Side-chain replacements in an antibody Fv designed against a DUF4189 domain-containing protein

The target is a DUF4189 domain-containing protein from the Rhizobium/Agrobacterium group: MSNWKRTATAVISALAFLGLGAATAHADSFGAISLSPKTGATGWSYDYSSRSEADEVAQSHCDRNAGDCRVAIWFKNGCGAVARGADGGWGSNWAPGSRRAQRAALAACSNHSDSCRVIRWQCSGAN

The starting Fv, with VH and VL each numbered sequentially, is: VH: EVQLVQSGAEVKKPGSSVKVSCKASGGFFSQDYISWVRQAPGQGLEWMGGINSLYRTINYAQKFQGRVTITADESTSTAYMELSSLRSEDTAVYYCAREDEDDETTKYDVYSWGQGTLVTVSS VL: NFMLTQPHSVSESPGKTVTISCTRSSGSRLGPLVYWYQQRPGSAPTTVIYRNNKRDSGVPDRFSGSIDSSSNSASLTISGLKTEDEADYYCQSLGDNPKIEVFGGGTKLTVL

The predicted pose of the binder on its target:
Amino acid sequence: MSNWKRTATAVISALAFLGLGAATAHADSFGAISLSPKTGATGWSYDYSSRSEADEVAQSHCDRNAGDCRVAIWFKNGCGAVARGADGGWGSNWAPGSRRAQRAALAACSNHSDSCRVIRWQCSGAN
Amino acid sequence: EVQLVQSGAEVKKPGSSVKVSCKASGGFFSQDYISWVRQAPGQGLEWMGGINSLYRTINYAQKFQGRVTITADESTSTAYMELSSLRSEDTAVYYCAREDEDDETTKYDVYSWGQGTLVTVSS
Amino acid sequence: NFMLTQPHSVSESPGKTVTISCTRSSGSRLGPLVYWYQQRPGSAPTTVIYRNNKRDSGVPDRFSGSIDSSSNSASLTISGLKTEDEADYYCQSLGDNPKIEVFGGGTKLTVL
């Protein structure tokens, strides 16, 4: 978990902080993985306080190495993964844990390629 | 740990070229992004370019486009920066720096710098 | 082509907190890949912060990095200042072309 701030859910939890015994809300920890479908280059991010920052960091990281980068997956308080086949078919997914995220990404990739491998995984606020 | 070891200091005449080497230990060179940065005496850091040989990405600062050539040899884990048509204002310490683009943060050093190579251009 | 502006120098007493700014002078939003480097006299730089807010290996947690989009700037904050923190500090960010990198002019931190 990084960047312990929340948007809509925190508004409800903020009313509970008026000293009347509600549990404090934990801030969400955002991450993302960007992919160049043409080249297989990736960028990634973790432990950011917003999805938009996580997306921008991952995208900028990927853009250093390729011209067709896109955010393949974002996640919070969990793990994301991207899988790609030799023919350039790809898929992505997320899960609370890294092994499940990788398996889910392979499953998503298998709809588009027979030769899928996980090429990047990342966790944010979790293992 | 990753260590970056650069070639020794050089003295050059105007109009000539210099080729500085940067050897990385640790065996993950091909997925690393290697940057070249210089620092003239008493001045700040200036980015020259960078390379990731796995994705065949070579980027040059506009100021050095046409004079700088950055290459890498994966078999020796060595990056090179060659600067041509040298002038006295190219006198500087030239650094290589490495960012590990293959490791999520489980490694000890995500970013490391070479020791620097002094290039002196004088008549 | 843009510039990253840092204060030329800052000073502060041991135990206090200092913030070094890095502001994009014009154009688009400050890029989200911001790095901070420390350079002691006669030495190569070392990395303090990478990718906005991540500390490099071995960097004490009293060093932190942040982005403030409203002022189009990044900040390096050093709390519990120690005399060993006296050095030059440089920021670096991606340009409008994300394949191009730009350094700030550097800040000399004095600890007195």

All structures and binding effects described here are computed rather than measured.

The first trial combines VL Arg29His and VL Asn53Ser, and predicted binding stays about as before. In CDR-L1, histidine gives up the salt bridge from Arg29 to target Glu56. In CDR-L2, serine only grazes target Tyr48, against which Asn53 packs. The pose shifts, and contacts from VL Arg51 to target Trp44 and from VL Lys54 to target Tyr48 disappear. The contacts do not explain why these losses are tolerated. The starting design remains the reference, meaning the best design so far, on which each trial is built.

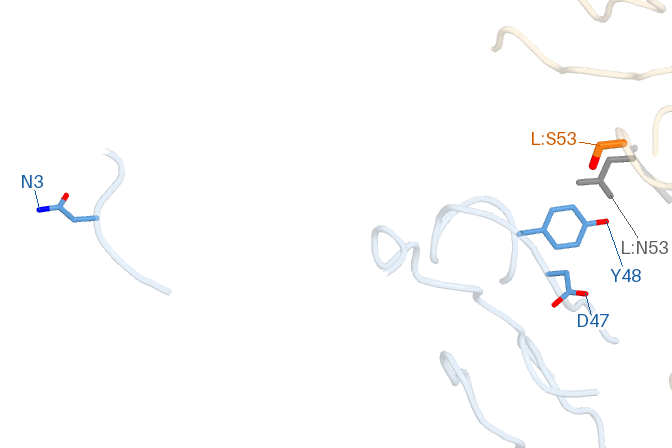
VL Asn53Ser near target Asp47 and Tyr48, with the old side chain gray, the new one orange and target residues blue. The close-ups each come from a single predicted structure, whose polar contacts are dashed; the text follows the consensus of the predictions, so the two can differ.

A binder carrying VH Tyr33Arg and VH Tyr108Ser outperforms the reference in predicted binding. Arg33 in CDR-H1 lies against target Arg64 as the tyrosine does, although this brings like charges together. Position 108 in CDR-H3 has no lasting target contact in either form. Nearby, VL Leu33 and Tyr35 gain contacts with target Arg64, VH Asn59 loses its bond to that residue's backbone, and VH Glu101 moves a hydrogen bond from target Asn65 to His61. This rearrangement may underlie the gain, which cannot be assigned to either replacement alone. Both are carried forward.

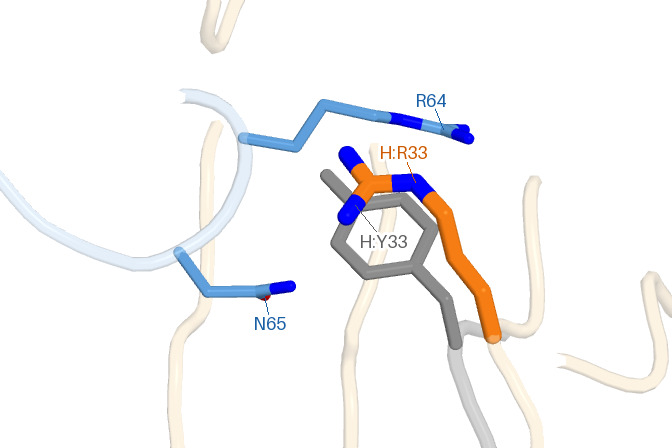
VH Tyr33Arg with target Arg64 and Asn65.

With VL Gly31Arg in place, the binder is predicted to bind better. Glycine at this CDR-L1 position makes no stable contact, whereas arginine just reaches target Asp63. VL Lys54 gains packing against target Tyr48, while VL Pro32 and Lys99 give up some contacts. Attraction between arginine and the acidic residue on the target helix is a plausible cause, though the contact is marginal. The variant becomes the reference.

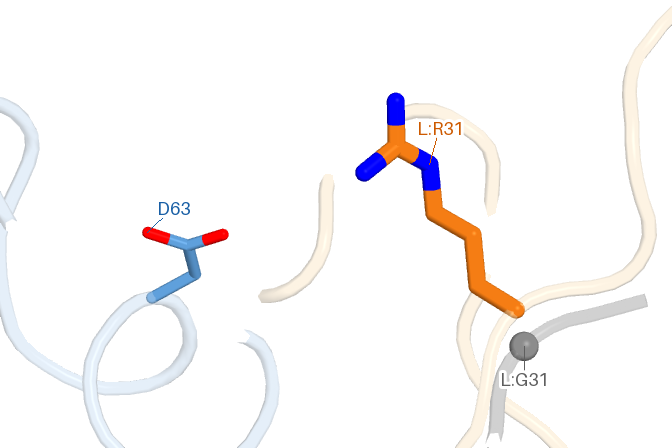
VL Gly31Arg with target Asp63.

Together, VH Asn52Leu and VL Glu101Gln leave the binder holding the target about as tightly in the prediction. Leucine in CDR-H2 cannot reproduce the side-chain hydrogen bond to target Asn65, and neutral glutamine in CDR-L3 loses a salt bridge to target Arg64. The bridge from VH Glu101 to Arg64 also goes. Nothing in the contacts evidently compensates, and the reference is unchanged.

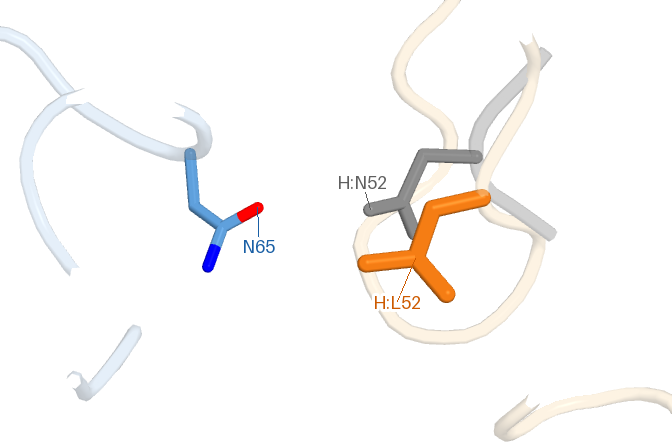
VH Asn52Leu with target Asn65.

The variant carrying VH Thr105Asp matches the reference in computed binding. Threonine in CDR-H3 rests against target Trp121, a strand residue, while aspartate keeps no steady hold on the target. That packing appears to contribute little, and the replacement is not kept.

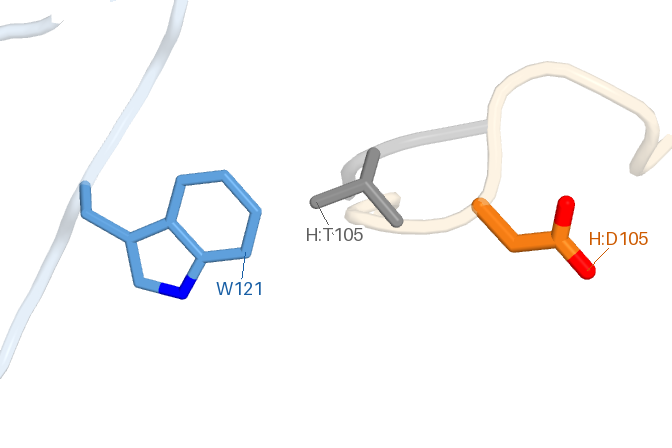
VH Thr105Asp with target Trp121.

With VH Asn52Ser and VH Glu101Asp, the binder is expected to bind about equally well. Serine loses the hydrogen bond to target Asn65. The shorter aspartate in CDR-H3 no longer bridges to target Arg64, but it hydrogen-bonds to target His61 through both side chain and backbone. Retaining the negative charge and the link to His61 may be sufficient here. Neither replacement is adopted.

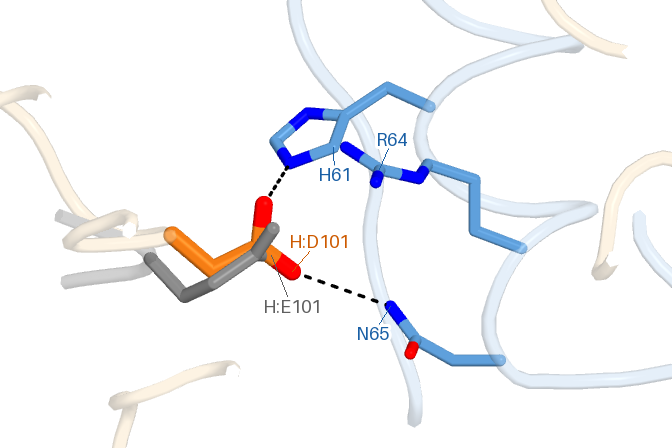
VH Glu101Asp with target His61, Arg64 and Asn65.

VH Tyr55Met makes little difference to how tightly the binder is predicted to stick. Tyrosine in CDR-H2 lies against target Ala41 and Asn65 and hydrogen-bonds to the backbone of target Thr42. Methionine retains only the packing against Asn65, which suggests that the ring and hydroxyl are dispensable when another sizeable side chain takes their place. The reference keeps its tyrosine.

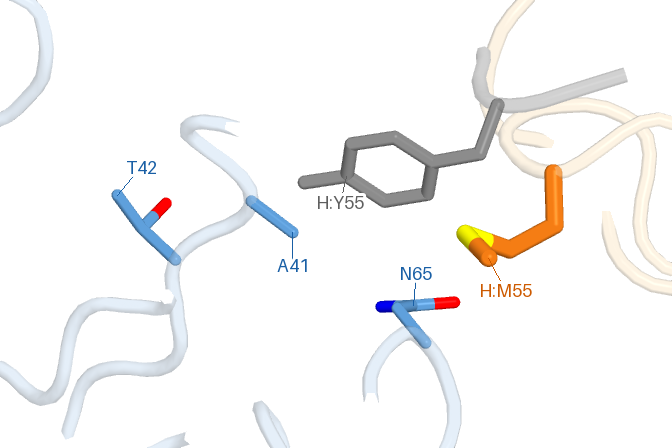
VH Tyr55Met with target Ala41, Thr42 and Asn65.

A binder combining VH Asp103Pro, VH Glu104Phe and VL Pro32Leu surpasses the reference in modelled binding. In CDR-H3, position 103 trades a salt bridge with target Arg120 for a backbone hydrogen bond to the same residue. Glu104 only brushes Arg120, whereas Phe104 packs against target Trp121. In CDR-L1, Leu32 keeps the proline's packing against target Glu56 but not its backbone bond to target Ser60. VL Arg51 also gains a hydrogen bond to the backbone of target Trp44. Aromatic packing and a stiffer CDR-H3 could both help, but the trial does not separate the replacements. All three enter the reference.

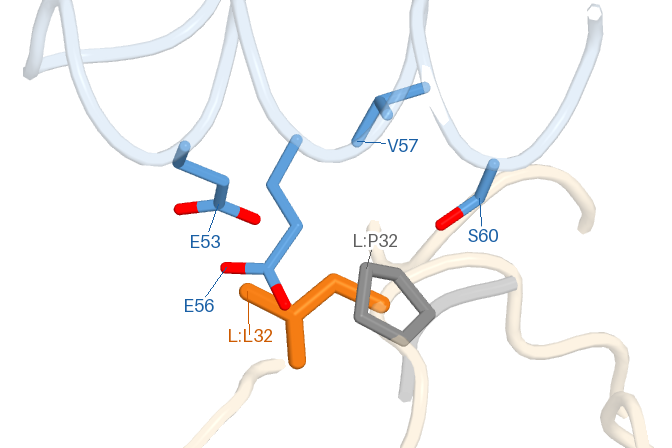
VL Pro32Leu with target Glu53, Glu56, Val57 and Ser60.

With VL Pro98Ser in place, predicted binding is worse. Both residues pack against target Asp63 from CDR-L3, and the variant even gains polar contacts elsewhere, including a salt bridge from VL Glu101 to target Arg64. The contacts therefore do not account for the decline, although proline may help by restraining the loop. Pro98 stays.

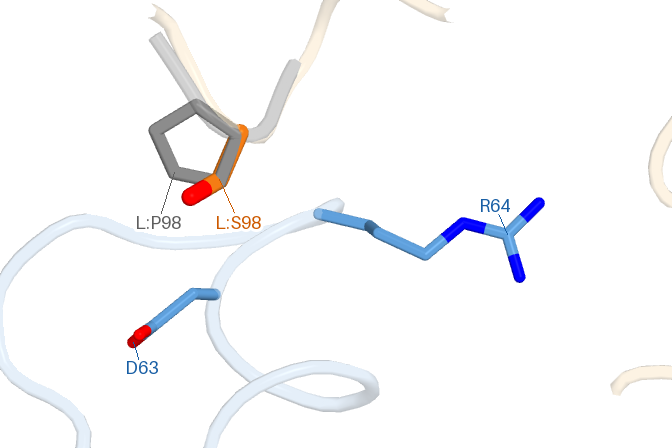
VL Pro98Ser with target Asp63 and Arg64.

VH Glu101Asn is predicted to make the binder stick less tightly. Glutamate hydrogen-bonds to target His61 and pairs with target Arg64, whereas asparagine merely skims target Trp44 and His61. VH Arg33 also loses its packing against Arg64. Because the similarly sized aspartate is tolerated in an earlier paired trial, loss of the charge and the His61 bond is a likelier cause than shortening alone. The glutamate is retained.

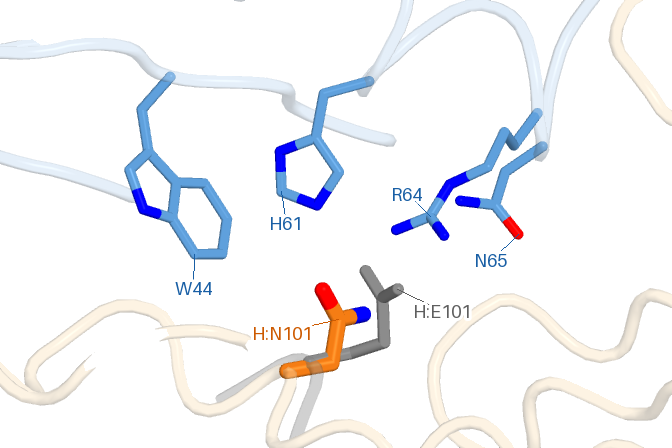
VH Glu101Asn with target Trp44, His61, Arg64 and Asn65.

The variant bearing VL Lys54Glu and VL Leu94Asn underperforms the reference in computed binding. Lys54 in CDR-L2 packs against target Tyr46 and Tyr48 and hydrogen-bonds to both, while glutamate engages only Tyr46. In CDR-L3, asparagine keeps the leucine's contact with target Arg64 but not with Ser60. Despite some new contacts, VL Arg51 loses hydrogen bonds to target Trp44 and His61, and VL Arg31 loses the salt bridge it makes with target Asp63 in the current reference. Either replacement could be responsible, and neither is kept.

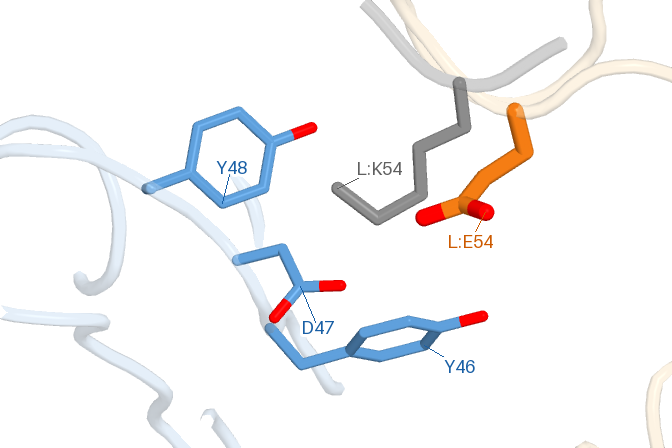
VL Lys54Glu with target Tyr46, Asp47 and Tyr48.

With VH Tyr55Thr and VH Glu101Leu, the binder is predicted to bind far worse. Threonine contacts target Thr39 and Asn65 but leaves Ala41 and Thr42. Nonpolar leucine cannot make the glutamate's bonds to target His61 and Arg64. VH Glu99 and Asp109 pick up hydrogen bonds to His61, while VL Arg51 loses its hold there. The result fits a preference for an acid at VH position 101, though the threonine may share the cost. The reference stands.

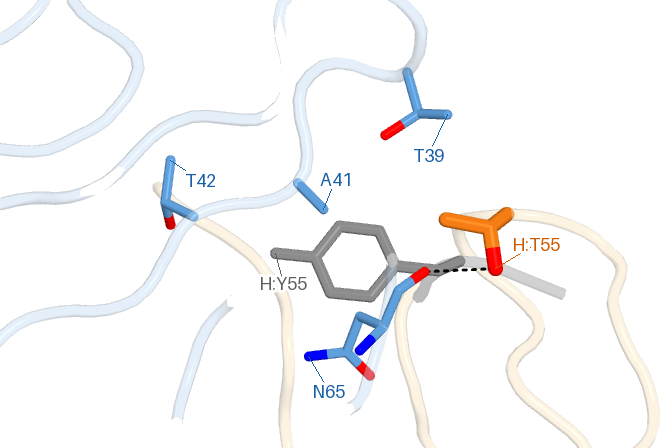
VH Tyr55Thr with target Thr39, Ala41, Thr42 and Asn65.

VL Leu32Ile loosens the binder's predicted grip. Both isomers pack against target Glu56. Elsewhere, VL Arg51 loses its bond to the backbone of target Trp44, and VL Lys99 gains contact with target Arg64. The direct contact offers no explanation, but branching next to the backbone may alter how CDR-L1 sits. Leucine is retained.

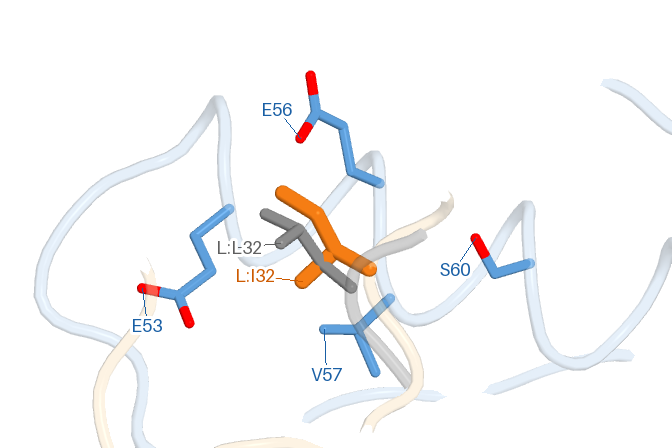
VL Leu32Ile with target Glu53, Glu56, Val57 and Ser60.

A binder carrying VH Tyr55Ser, VH Lys107Tyr and VL Leu33Lys falls far below the reference in predicted binding. It cannot be placed reliably on the target, so its contacts are unknown. In the reference, VH Tyr55 meets target Ala41, Thr42 and Asn65, VH Lys107 lies against target Tyr46, and VL Leu33 nestles among target Ser60, His61 and Arg64. A lysine at that last site could be repelled by Arg64, but no single cause is isolated. None of the replacements is kept.

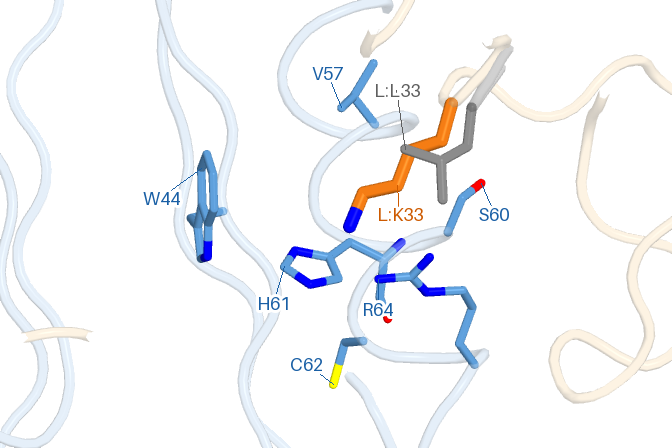
VL Leu33Lys laid onto the reference pose, with target Trp44, Ser60, His61 and Arg64.

The best design overall comes from the eighth trial and carries VH Tyr33Arg, Asp103Pro, Glu104Phe and Tyr108Ser with VL Gly31Arg and Pro32Leu. Its interface is confidently modelled, and its predicted binding is far better than that of the starting Fv.

Its sequence is: VH: EVQLVQSGAEVKKPGSSVKVSCKASGGFFSQDRISWVRQAPGQGLEWMGGINSLYRTINYAQKFQGRVTITADESTSTAYMELSSLRSEDTAVYYCAREDEDPFTTKSDVYSWGQGTLVTVSS VL: NFMLTQPHSVSESPGKTVTISCTRSSGSRLRLLVYWYQQRPGSAPTTVIYRNNKRDSGVPDRFSGSIDSSSNSASLTISGLKTEDEADYYCQSLGDNPKIEVFGGGTKLTVL

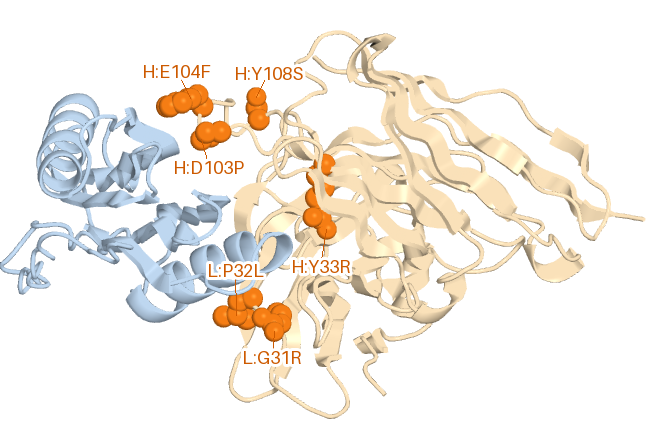
The final complex, with the target pale blue, the binder pale orange and side chains that differ from the start as orange spheres.

The predictions favor a binder that covers the target helix from Glu53 to Asn65 and extends onto the strands. The clearest preference is for an acidic side chain at VH position 101, facing target His61 and Arg64. Along the helix, they favor arginine at VL 31 and proline at VL 98 beside target Asp63, and leucine at VL 32 against target Glu56. Support from combined replacements is less direct. It points to VH Arg33 and VL Leu33 and Leu94 around target Arg64, VL Lys54 across target Tyr46 and Tyr48, and VH Pro103 and Phe104 at target Arg120 and Trp121. VH position 55 accepts either tyrosine or methionine against target Asn65.

The predictions disfavor a neutral residue at VH 101, serine at VL 98 and isoleucine at VL 32. Small polar residues at VH 55, lysine at VL 33, tyrosine at VH 107, glutamate at VL 54 and asparagine at VL 94 also warrant caution, although each is tested only in combination.